The target was a bacterial HIT family protein.

Target sequence: MSGWRDAESWARLLRPEGCPICQAGAPRDVLAELEASRVTMDEGAPMRGYCCLVLRRHAVELHELEPPEAAAFMRDLQRLSRAVQEVTGAVKLNLELHGNTLPHLHVHVFPRYVGDPFEGGPIDPRRAGGPVYGPGELAPLRERLRSLL

Starting minibinder: MTMEELLQRMEDVLAEHGPDEPIDLALIDDFIRDMGGFDEFDYNDVRALRQFGGGTDYAFLENAAQFLRDAIK

Modelled complex:
């Protein structure tokens, strides 16, 4: 069912050598480099203002981080969270740690709005929606967000 | 569509492109949507893979195809 059912494939993803994030080098959609993390933001978002905070070092679980790194990661998340709220005017942020397919530690940042398609519950990506950005809309949003990071 | 059929479509696209050649964004979005529709995958992670799992469209698609191969067996 999930990727971890195949122990060999899952074990490969748990190592930097088998991790797509670690092997990518310079990701094309990096918005900012923070203390311990990268911020990525892509046009194909499930929600306006969606972005990811990706730990720079290869680690899978939050408890694998030594206290200084964990604190830096949390400061990065606080900084990103504040900036996202400011540029989007979201009524709430949903911060989600998953890793069920891609175990390298990352946080999904979902701005939530009055009347959004998933109002009343968590984001459900299988409930299809169209593009969340109109032509030319993403670039100014990225720039405003970058300026606050 | 089955995971095997989706994998074949991805492999066909990879065979038609060079490693640095851009791939049509609409096609990439379709692959993400189709792959994320299977219970085997976390849709948000599939989308995140495109954001930071390679510097090129080709690299994303290679990684996505490998996830499908692993899930198929």
């Amino acid at each position: 069912m999930s990727g971890w059912r195949d122990a060999e494939s899952w074990a490969r993803l748990l190592r930097p050598e088998g991790c797509p994030i670690c092997q990518a080098g310079a990701p094309r959609d990096v918005l900012a480099e923070l203390e311990a993390s990268r911020v990525t933001m892509d046009e194909g978002a499930p929600m306006r203002g969606y972005c990811c905070l990706v730990l720079r070092r290869h680690a899978v679980e939050l408890h694998e981080l030594e206290p200084p790194e964990a604190a830096a990661f949390m400061r990065d998340l606080q900084r990103l969270s504040r900036a996202v709220q400011e540029v989007t005017g979201a009524v709430k942020l949903n911060l989600e740690l998953h890793g069920n397919t891609l175990p390298h530690l990352h946080v999904h940042v979902f701005p939530r709005y009055v009347g959004d398609p998933f109002e009343g519950g968590p984001i459900d990506p299988r409930r299809a929606g169209g593009p969340v950005y109109g032509p030319g809309e993403l670039a100014p949003l990225r720039e405003r967000l970058r300026s606050l990071l | 569509m089955t995971m095997e059929e989706l994998l074949q479509r991805m492999e066909d696209v990879l065979a038609e492109h060079g490693p640095d050649e851009p791939i049509d964004l609409a096609l990439i979005d379709d692959f993400i949507r189709d792959m994320g529709g299977f219970d085997e995958f976390d849709y948000n992670d599939v989308r995140a893979l495109r954001q930071f799992g390679g510097g090129t469209d080709y690299a994303f698609l290679e990684n996505a195809a490998q996830f499908l191969r692993d899930a198929i067996k």

Every structure and binding outcome here was a computed prediction, not a measurement.

## Round 1: Position 39

The first substitution was Asp39 to Ile, in a binder loop where the aspartate formed a salt bridge with target Arg126. For binding, this was predicted to be highly detrimental, and the starting design remained the incumbent. The variant could not be placed reliably on the target. Plausibly, a branched hydrophobic side chain suited this charged neighborhood poorly.

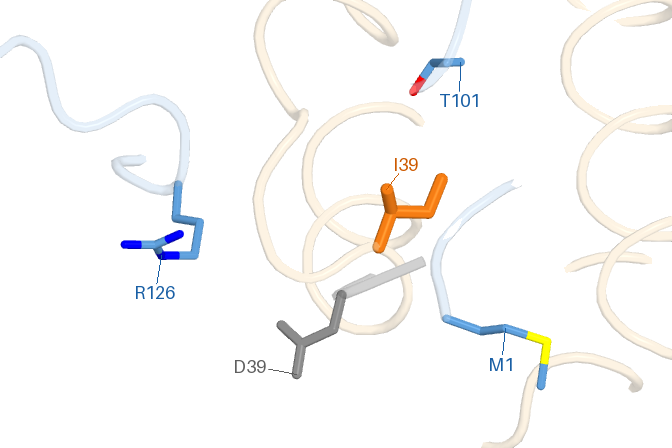
Asp39 to Ile near target Met1, Thr101 and Arg126, with the old side chain gray, the new one orange and target residues blue. Here and below, any dashes link polar atoms that lie close in one sampled model; only those that persist from model to model count as bonds in the text.

## Round 2: Position 44

Next came Asn44 to Leu in the binder's third helix, where asparagine rested against target His108 and Phe110. As a result, predicted affinity was gained, and the variant became the incumbent. Leucine kept both contacts and reached target Pro125, suggesting that these rings preferred a nonpolar neighbor to an amide.

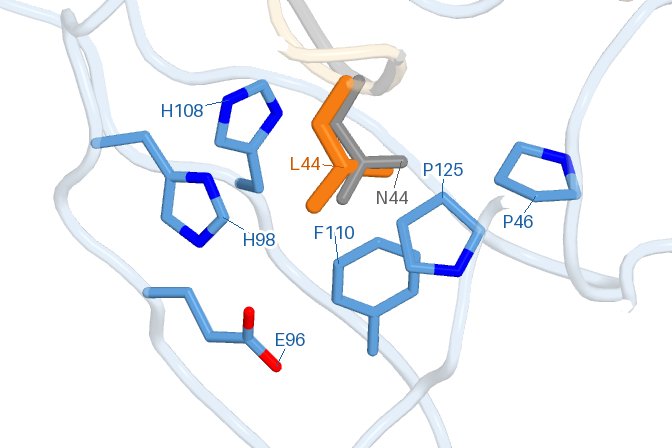
Asn44 to Leu among target His98, His108, Phe110 and Pro125.

## Round 3: Positions 40 and 73

Glu40 to Met came with Lys73 to Arg, both in binder loops. The glutamate grazed the target's N-terminus and Thr101, while the lysine formed a salt bridge with target Asp6. The takeaway was that modeled binding deteriorated, so neither was kept.

Methionine lay against target Ser2. Arginine retained the bridge and hydrogen-bonded to target Ser9, but sat near target Arg12. Repulsion there may have contributed, though neither substitution was tested alone.

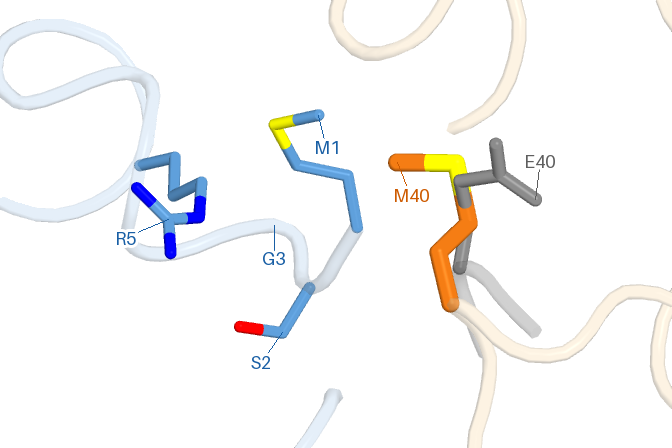
Glu40 to Met beside target Met1, Ser2, Gly3 and Arg5.

## Round 4: Positions 38 and 49

This round paired Phe38 to Ala with Leu49 to Glu. The binder's loop backbone at 38 hydrogen-bonded to target Arg126, and Leu49, in helix 3, nestled against target Pro20 and Leu102. The pair was predicted to strongly disfavor complex formation and was dropped. No dependable bound arrangement emerged, but pressing a charge against nonpolar residues was a plausible cost.

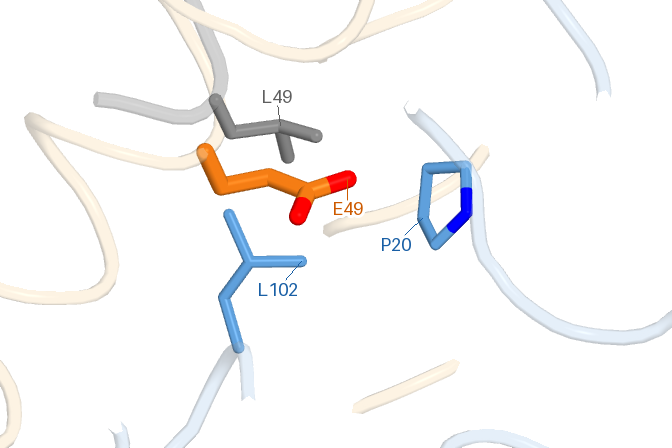
Leu49 to Glu beside target Pro20 and Leu102.

## Round 5: Positions 40 and 62

Glu40 to Asp shortened the loop residue that skimmed the target's N-terminus, while Glu62 to Arg reversed a helix 4 charge with no lasting target contact. What they did to predicted binding was leave it about as it was, and the incumbent stayed. Aspartate met target Met1, and arginine found no steady partner, so the interface probably changed little.

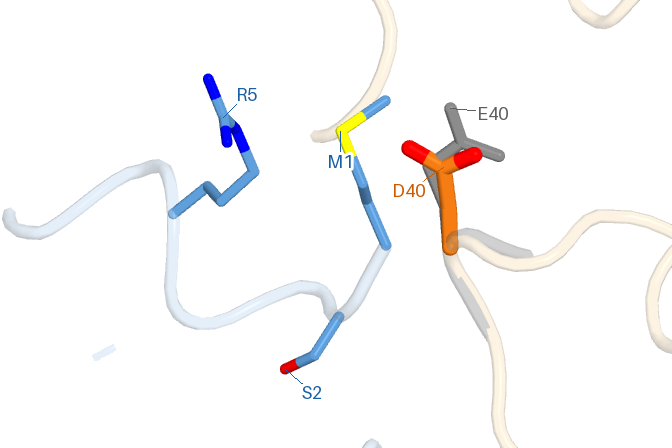
Glu40 to Asp near target Met1, Ser2 and Arg5.

## Round 6: Positions 41 and 54

Phe41 to Val and Gly54 to Arg both fell in binder loops. Phenylalanine had brushed target Thr101 and Arg126, and glycine target Arg28. It seemed from the prediction that this variant bound less strongly than the incumbent, which stood.

Valine only grazed target Thr101, while arginine leaned on target Ala24. Binder Tyr43 gained a contact, but binder Leu44 and Leu49 lost packing, and binder Arg50 lost its bridge to target Asp42, suggesting that helix 3 had shifted.

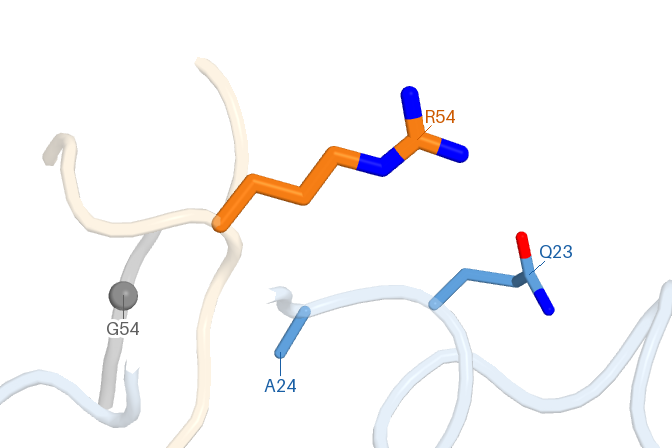
Gly54 to Arg near target Gln23 and Ala24, with the old binder laid onto the new pose.

## Round 7: Positions 37 and 52

Gly37 to Ala, in helix 2, accompanied Phe52 to Leu, in helix 3. Glycine scarcely reached target Arg126, while phenylalanine sat against target Ile21, Thr40 and Val54. For predicted binding, the pair was beneficial, and both were carried forward.

Leucine kept those neighbors and added target Pro27 and His106. Alanine made no steady contact, and binder Phe38 lost its backbone hydrogen bond. A better pocket fit by leucine was the likelier explanation, although alanine could have stabilized its helix.

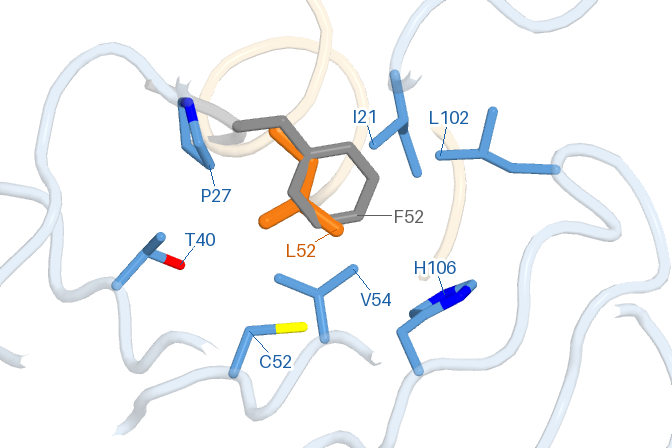
Phe52 to Leu among target Ile21, Pro27, Thr40, Val54 and His106.

## Round 8: Positions 53 and 67

Then came Gly53 to Leu and Phe67 to Leu. The loop glycine lightly touched target Pro20, Ile21 and Ala24, and the helix 4 phenylalanine covered target Leu13, Pro20 and Thr101. As a result of the pair, computed affinity fell, and both were discarded.

Binder Leu53 settled against target Pro20 and Ile21, but Leu67 traded the ring's partners for target Leu102 alone. Other contacts shifted too, though losing the broad aromatic surface may have mattered most.

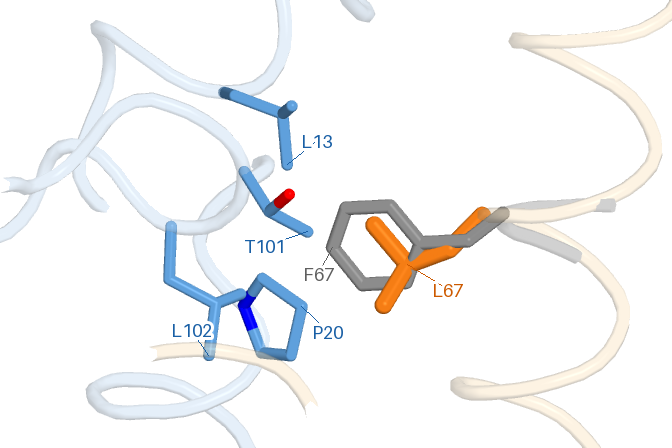
Phe67 to Leu near target Leu13, Pro20, Thr101 and Leu102.

## Round 9: Positions 50 and 51

Arg50 to Tyr and Gln51 to Glu changed neighbors in helix 3. Arginine bridged to target Asp42 but lay against the positive target Arg28. Glutamine touched the same aspartate and hydrogen-bonded to target Thr40 and the Arg28 backbone. The takeaway was that predicted binding improved, giving a new incumbent.

Tyrosine rested on target Arg28 and Asp42, with a backbone hydrogen bond to the former, and glutamate preserved glutamine's contacts. Binder Phe38 and Thr56 also gained backbone bonds. Relieving repulsion at target Arg28 perhaps outweighed placing an acid near target Asp42.

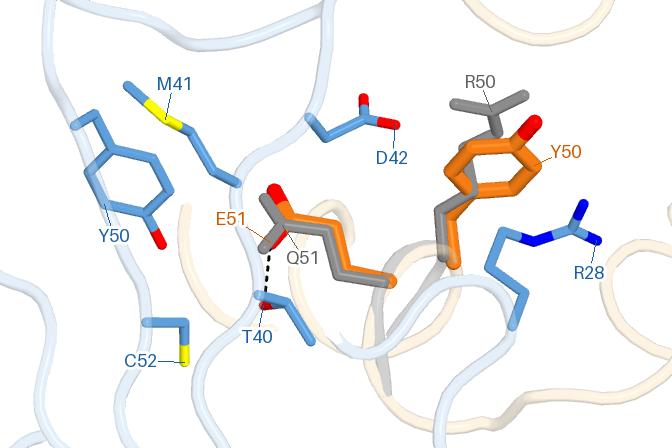
Arg50 to Tyr and Gln51 to Glu near target Arg28, Thr40 and Asp42.

## Round 10: Positions 52 and 67

Leu52 to Met altered the binder residue in the target's Ile21 and Val54 pocket, and Phe67 to Tyr the ring over target Leu13, Pro20 and Thr101. As modeled, they likely disfavored complex formation, and neither was retained.

Methionine lost target Pro27, while tyrosine hydrogen-bonded to the target's Thr101 backbone but lost Pro20. Binder Glu51 also gave up its backbone bond. The new polar contact apparently did not repay these losses.

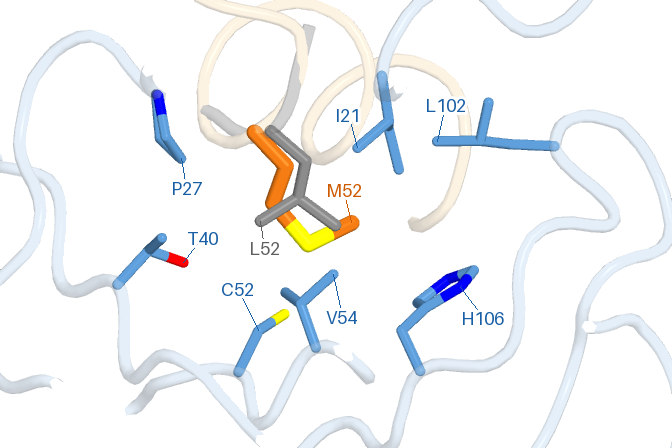
Leu52 to Met among target Ile21, Pro27, Cys52 and Val54.

## Round 11: Position 49

Leu49 to Phe enlarged the helix 3 residue lying on target Pro20 and Leu102. What this did to predicted binding was weaken it greatly, so leucine stayed. Phenylalanine held only Pro20, and binder Leu52 and Asn63 lost contacts too. The rigid ring was probably too bulky to seat without disturbing its neighbors.

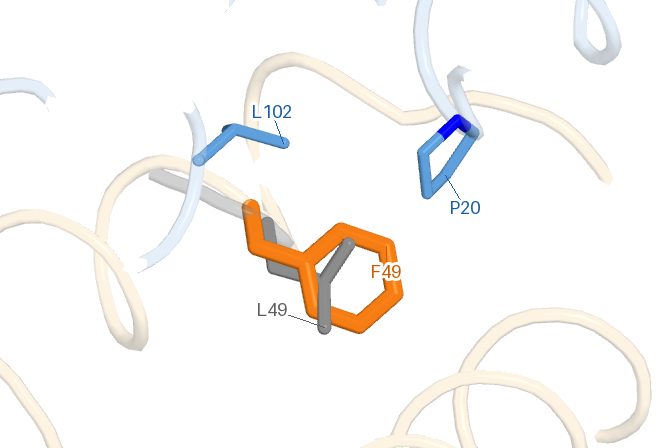
Leu49 to Phe beside target Pro20 and Leu102.

## Round 12: Positions 43 and 52

Tyr43 to Met replaced a binder loop ring resting on target Pro125, and Leu52 to Lys replaced the leucine in the target's Ile21 and Val54 pocket. It seemed that this variant bound far less strongly than the incumbent in the prediction, and it was dropped. Its placement was too uncertain to read contacts from, but burying a charge in a largely nonpolar pocket was a likely penalty.

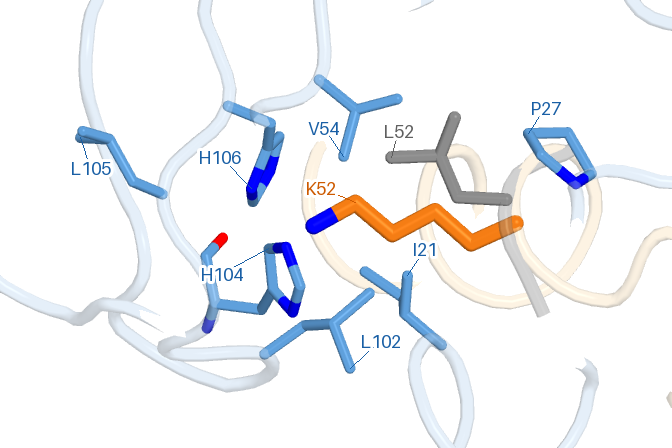
Leu52 to Lys near target Ile21, Pro27, Val54 and His106, with the variant laid onto the earlier design's pose.

## Round 13: Positions 25 and 54

Leu25 to Arg came with Gly54 to Ser. The helix 2 leucine had no steady partner, and the loop glycine skimmed target Ala24, Ala26, Pro27 and Arg28. For modeled binding, the pair was beneficial, and both joined the incumbent.

Arginine formed salt bridges with target Asp42 and Glu43, while serine made a backbone hydrogen bond to target Arg28. Either the charge match or the added bond could have explained the gain.

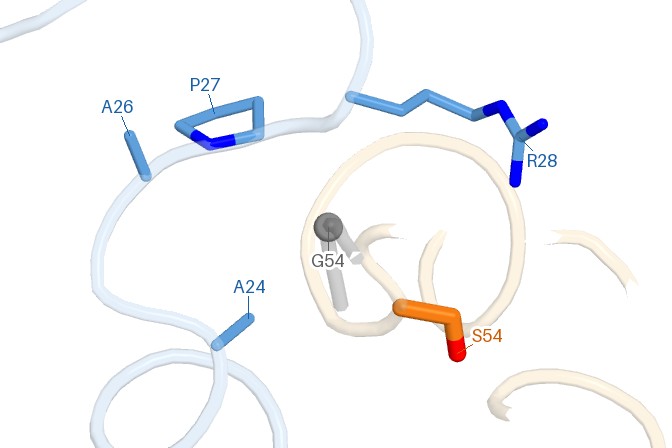
Gly54 to Ser beside target Ala24, Ala26, Pro27 and Arg28.

## Round 14: Positions 51 and 57

Glu51 to Arg and Asp57 to Ile removed two binder acids. The glutamate contacted target Arg28, Thr40 and Asp42, and the helix 4 aspartate bridged to target Arg28. As a result, much predicted affinity was lost, and the incumbent stood.

Arginine gained a salt bridge to target Asp42, but binder Arg25 lost its own, and isoleucine hardly reached target Arg28. The binder's arginines may have competed for one partner while a useful bridge disappeared.

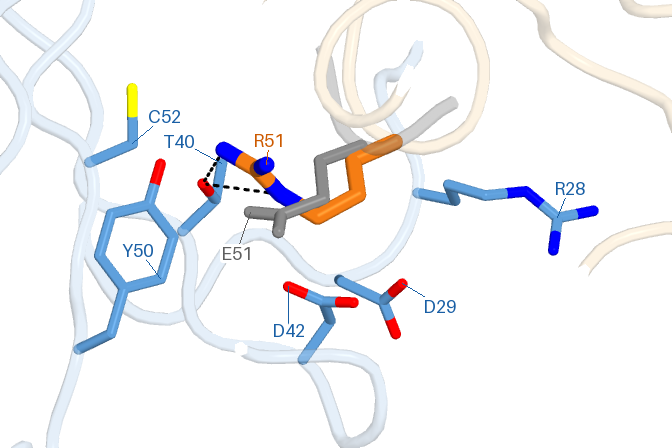
Glu51 to Arg near target Arg28, Thr40 and Asp42.

## Round 15: Positions 39 and 70

Asp39 to Gln accompanied Asp70 to Trp. By now binder Asp39 only brushed target Arg126, while Asp70, in helix 4, touched target Ser9 and bridged to target Arg12. The takeaway was that predicted binding held about steady, and neither was adopted.

Tryptophan lay against target Ser9 and Leu13, perhaps offsetting the lost bridge. Glutamine grazed target Met1 and Arg126, suggesting that position 39 could by then manage with a neutral polar residue.

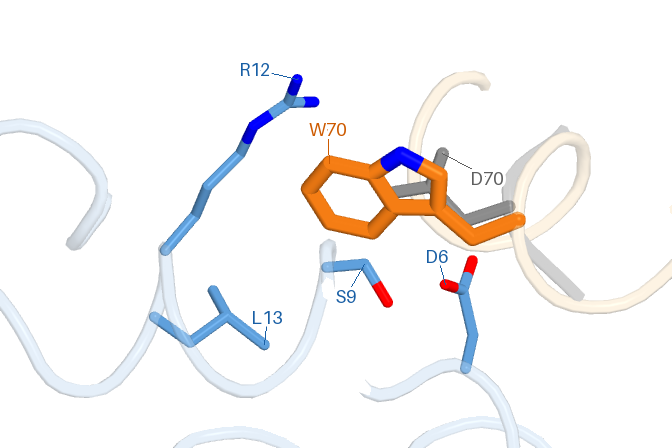
Asp70 to Trp near target Asp6, Ser9, Arg12 and Leu13.

## Round 16: Positions 45 and 53

Asp45 to Glu was paired with Gly53 to Ala. The helix 3 aspartate hydrogen-bonded to target His106 and the target backbone from Gly99 through Leu102, while glycine hovered near target Pro20 and Ile21. The pair was predicted to disfavor complex formation and was set aside.

Glutamate gained a bond to target His108 but lost the one to Gly99, and alanine pressed against target Pro20 and Ile21. Binder Arg25 also let go of target Glu43. Extra bulk at either position may have nudged the binder out of alignment.

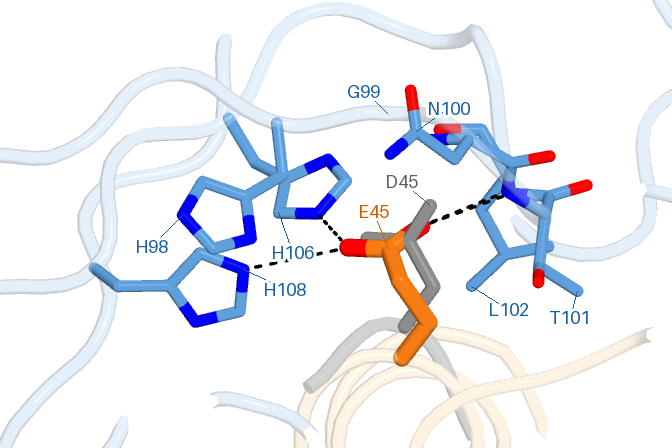
Asp45 to Glu beside target Gly99 through Leu102, His106 and His108.

## Round 17: Positions 67 and 73

Phe67 to Ser removed the binder ring over target Leu13, Pro20 and Thr101, and Lys73 to His replaced the partner of target Asp6. What they did to computed binding was weaken it, so neither was kept. Neither new residue held a steady contact, presumably because serine was too small and histidine shorter than lysine and mostly uncharged.

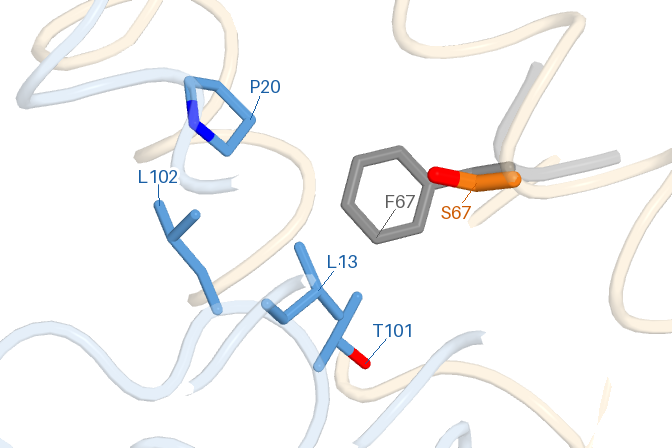
Phe67 to Ser near target Leu13, Pro20, Thr101 and Leu102.

## What the predictions favored

The best design came from round 13 and was predicted to bind far better than the start, with a confidently modeled interface. It carried Leu25 to Arg, Gly37 to Ala, Asn44 to Leu, Arg50 to Tyr, Gln51 to Glu, Phe52 to Leu and Gly54 to Ser.

Final sequence: MTMEELLQRMEDVLAEHGPDEPIDRALIDDFIRDMGAFDEFDYLDVRALYELGSGTDYAFLENAAQFLRDAIK

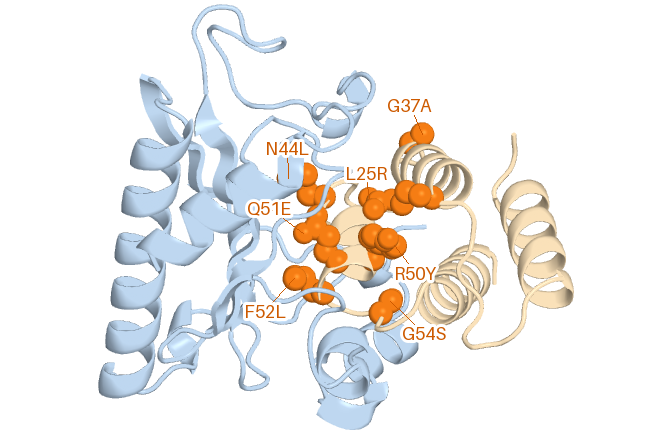
The final complex, with the target pale blue, the binder pale orange and side chains that differ from the start as orange spheres.

The predictions favored a binder centered on helix 3, with leucines at 44 against target His108, Phe110 and Pro125, at 49 against target Pro20 and Leu102, and at 52 in the target's Ile21 and Val54 pocket. Binder Phe67 extended this nonpolar surface. Short binder acids, Asp42 and Asp45, hydrogen-bonded to the target loop from His98 to Leu102.

Around that core, they favored complementary charges: binder Arg25 facing target Asp42 and Glu43, and binder Asp57 facing target Arg28, supported by a neutral Tyr50 and backbone bonds from Glu51, Ser54 and Thr56.

They argued most directly against isoleucine at binder position 39 and phenylalanine at 49. On the less certain evidence of paired substitutions, they also discouraged charges at 49 or 52, arginine at 51 or 54, added bulk at 45 or 53, and replacing Phe67.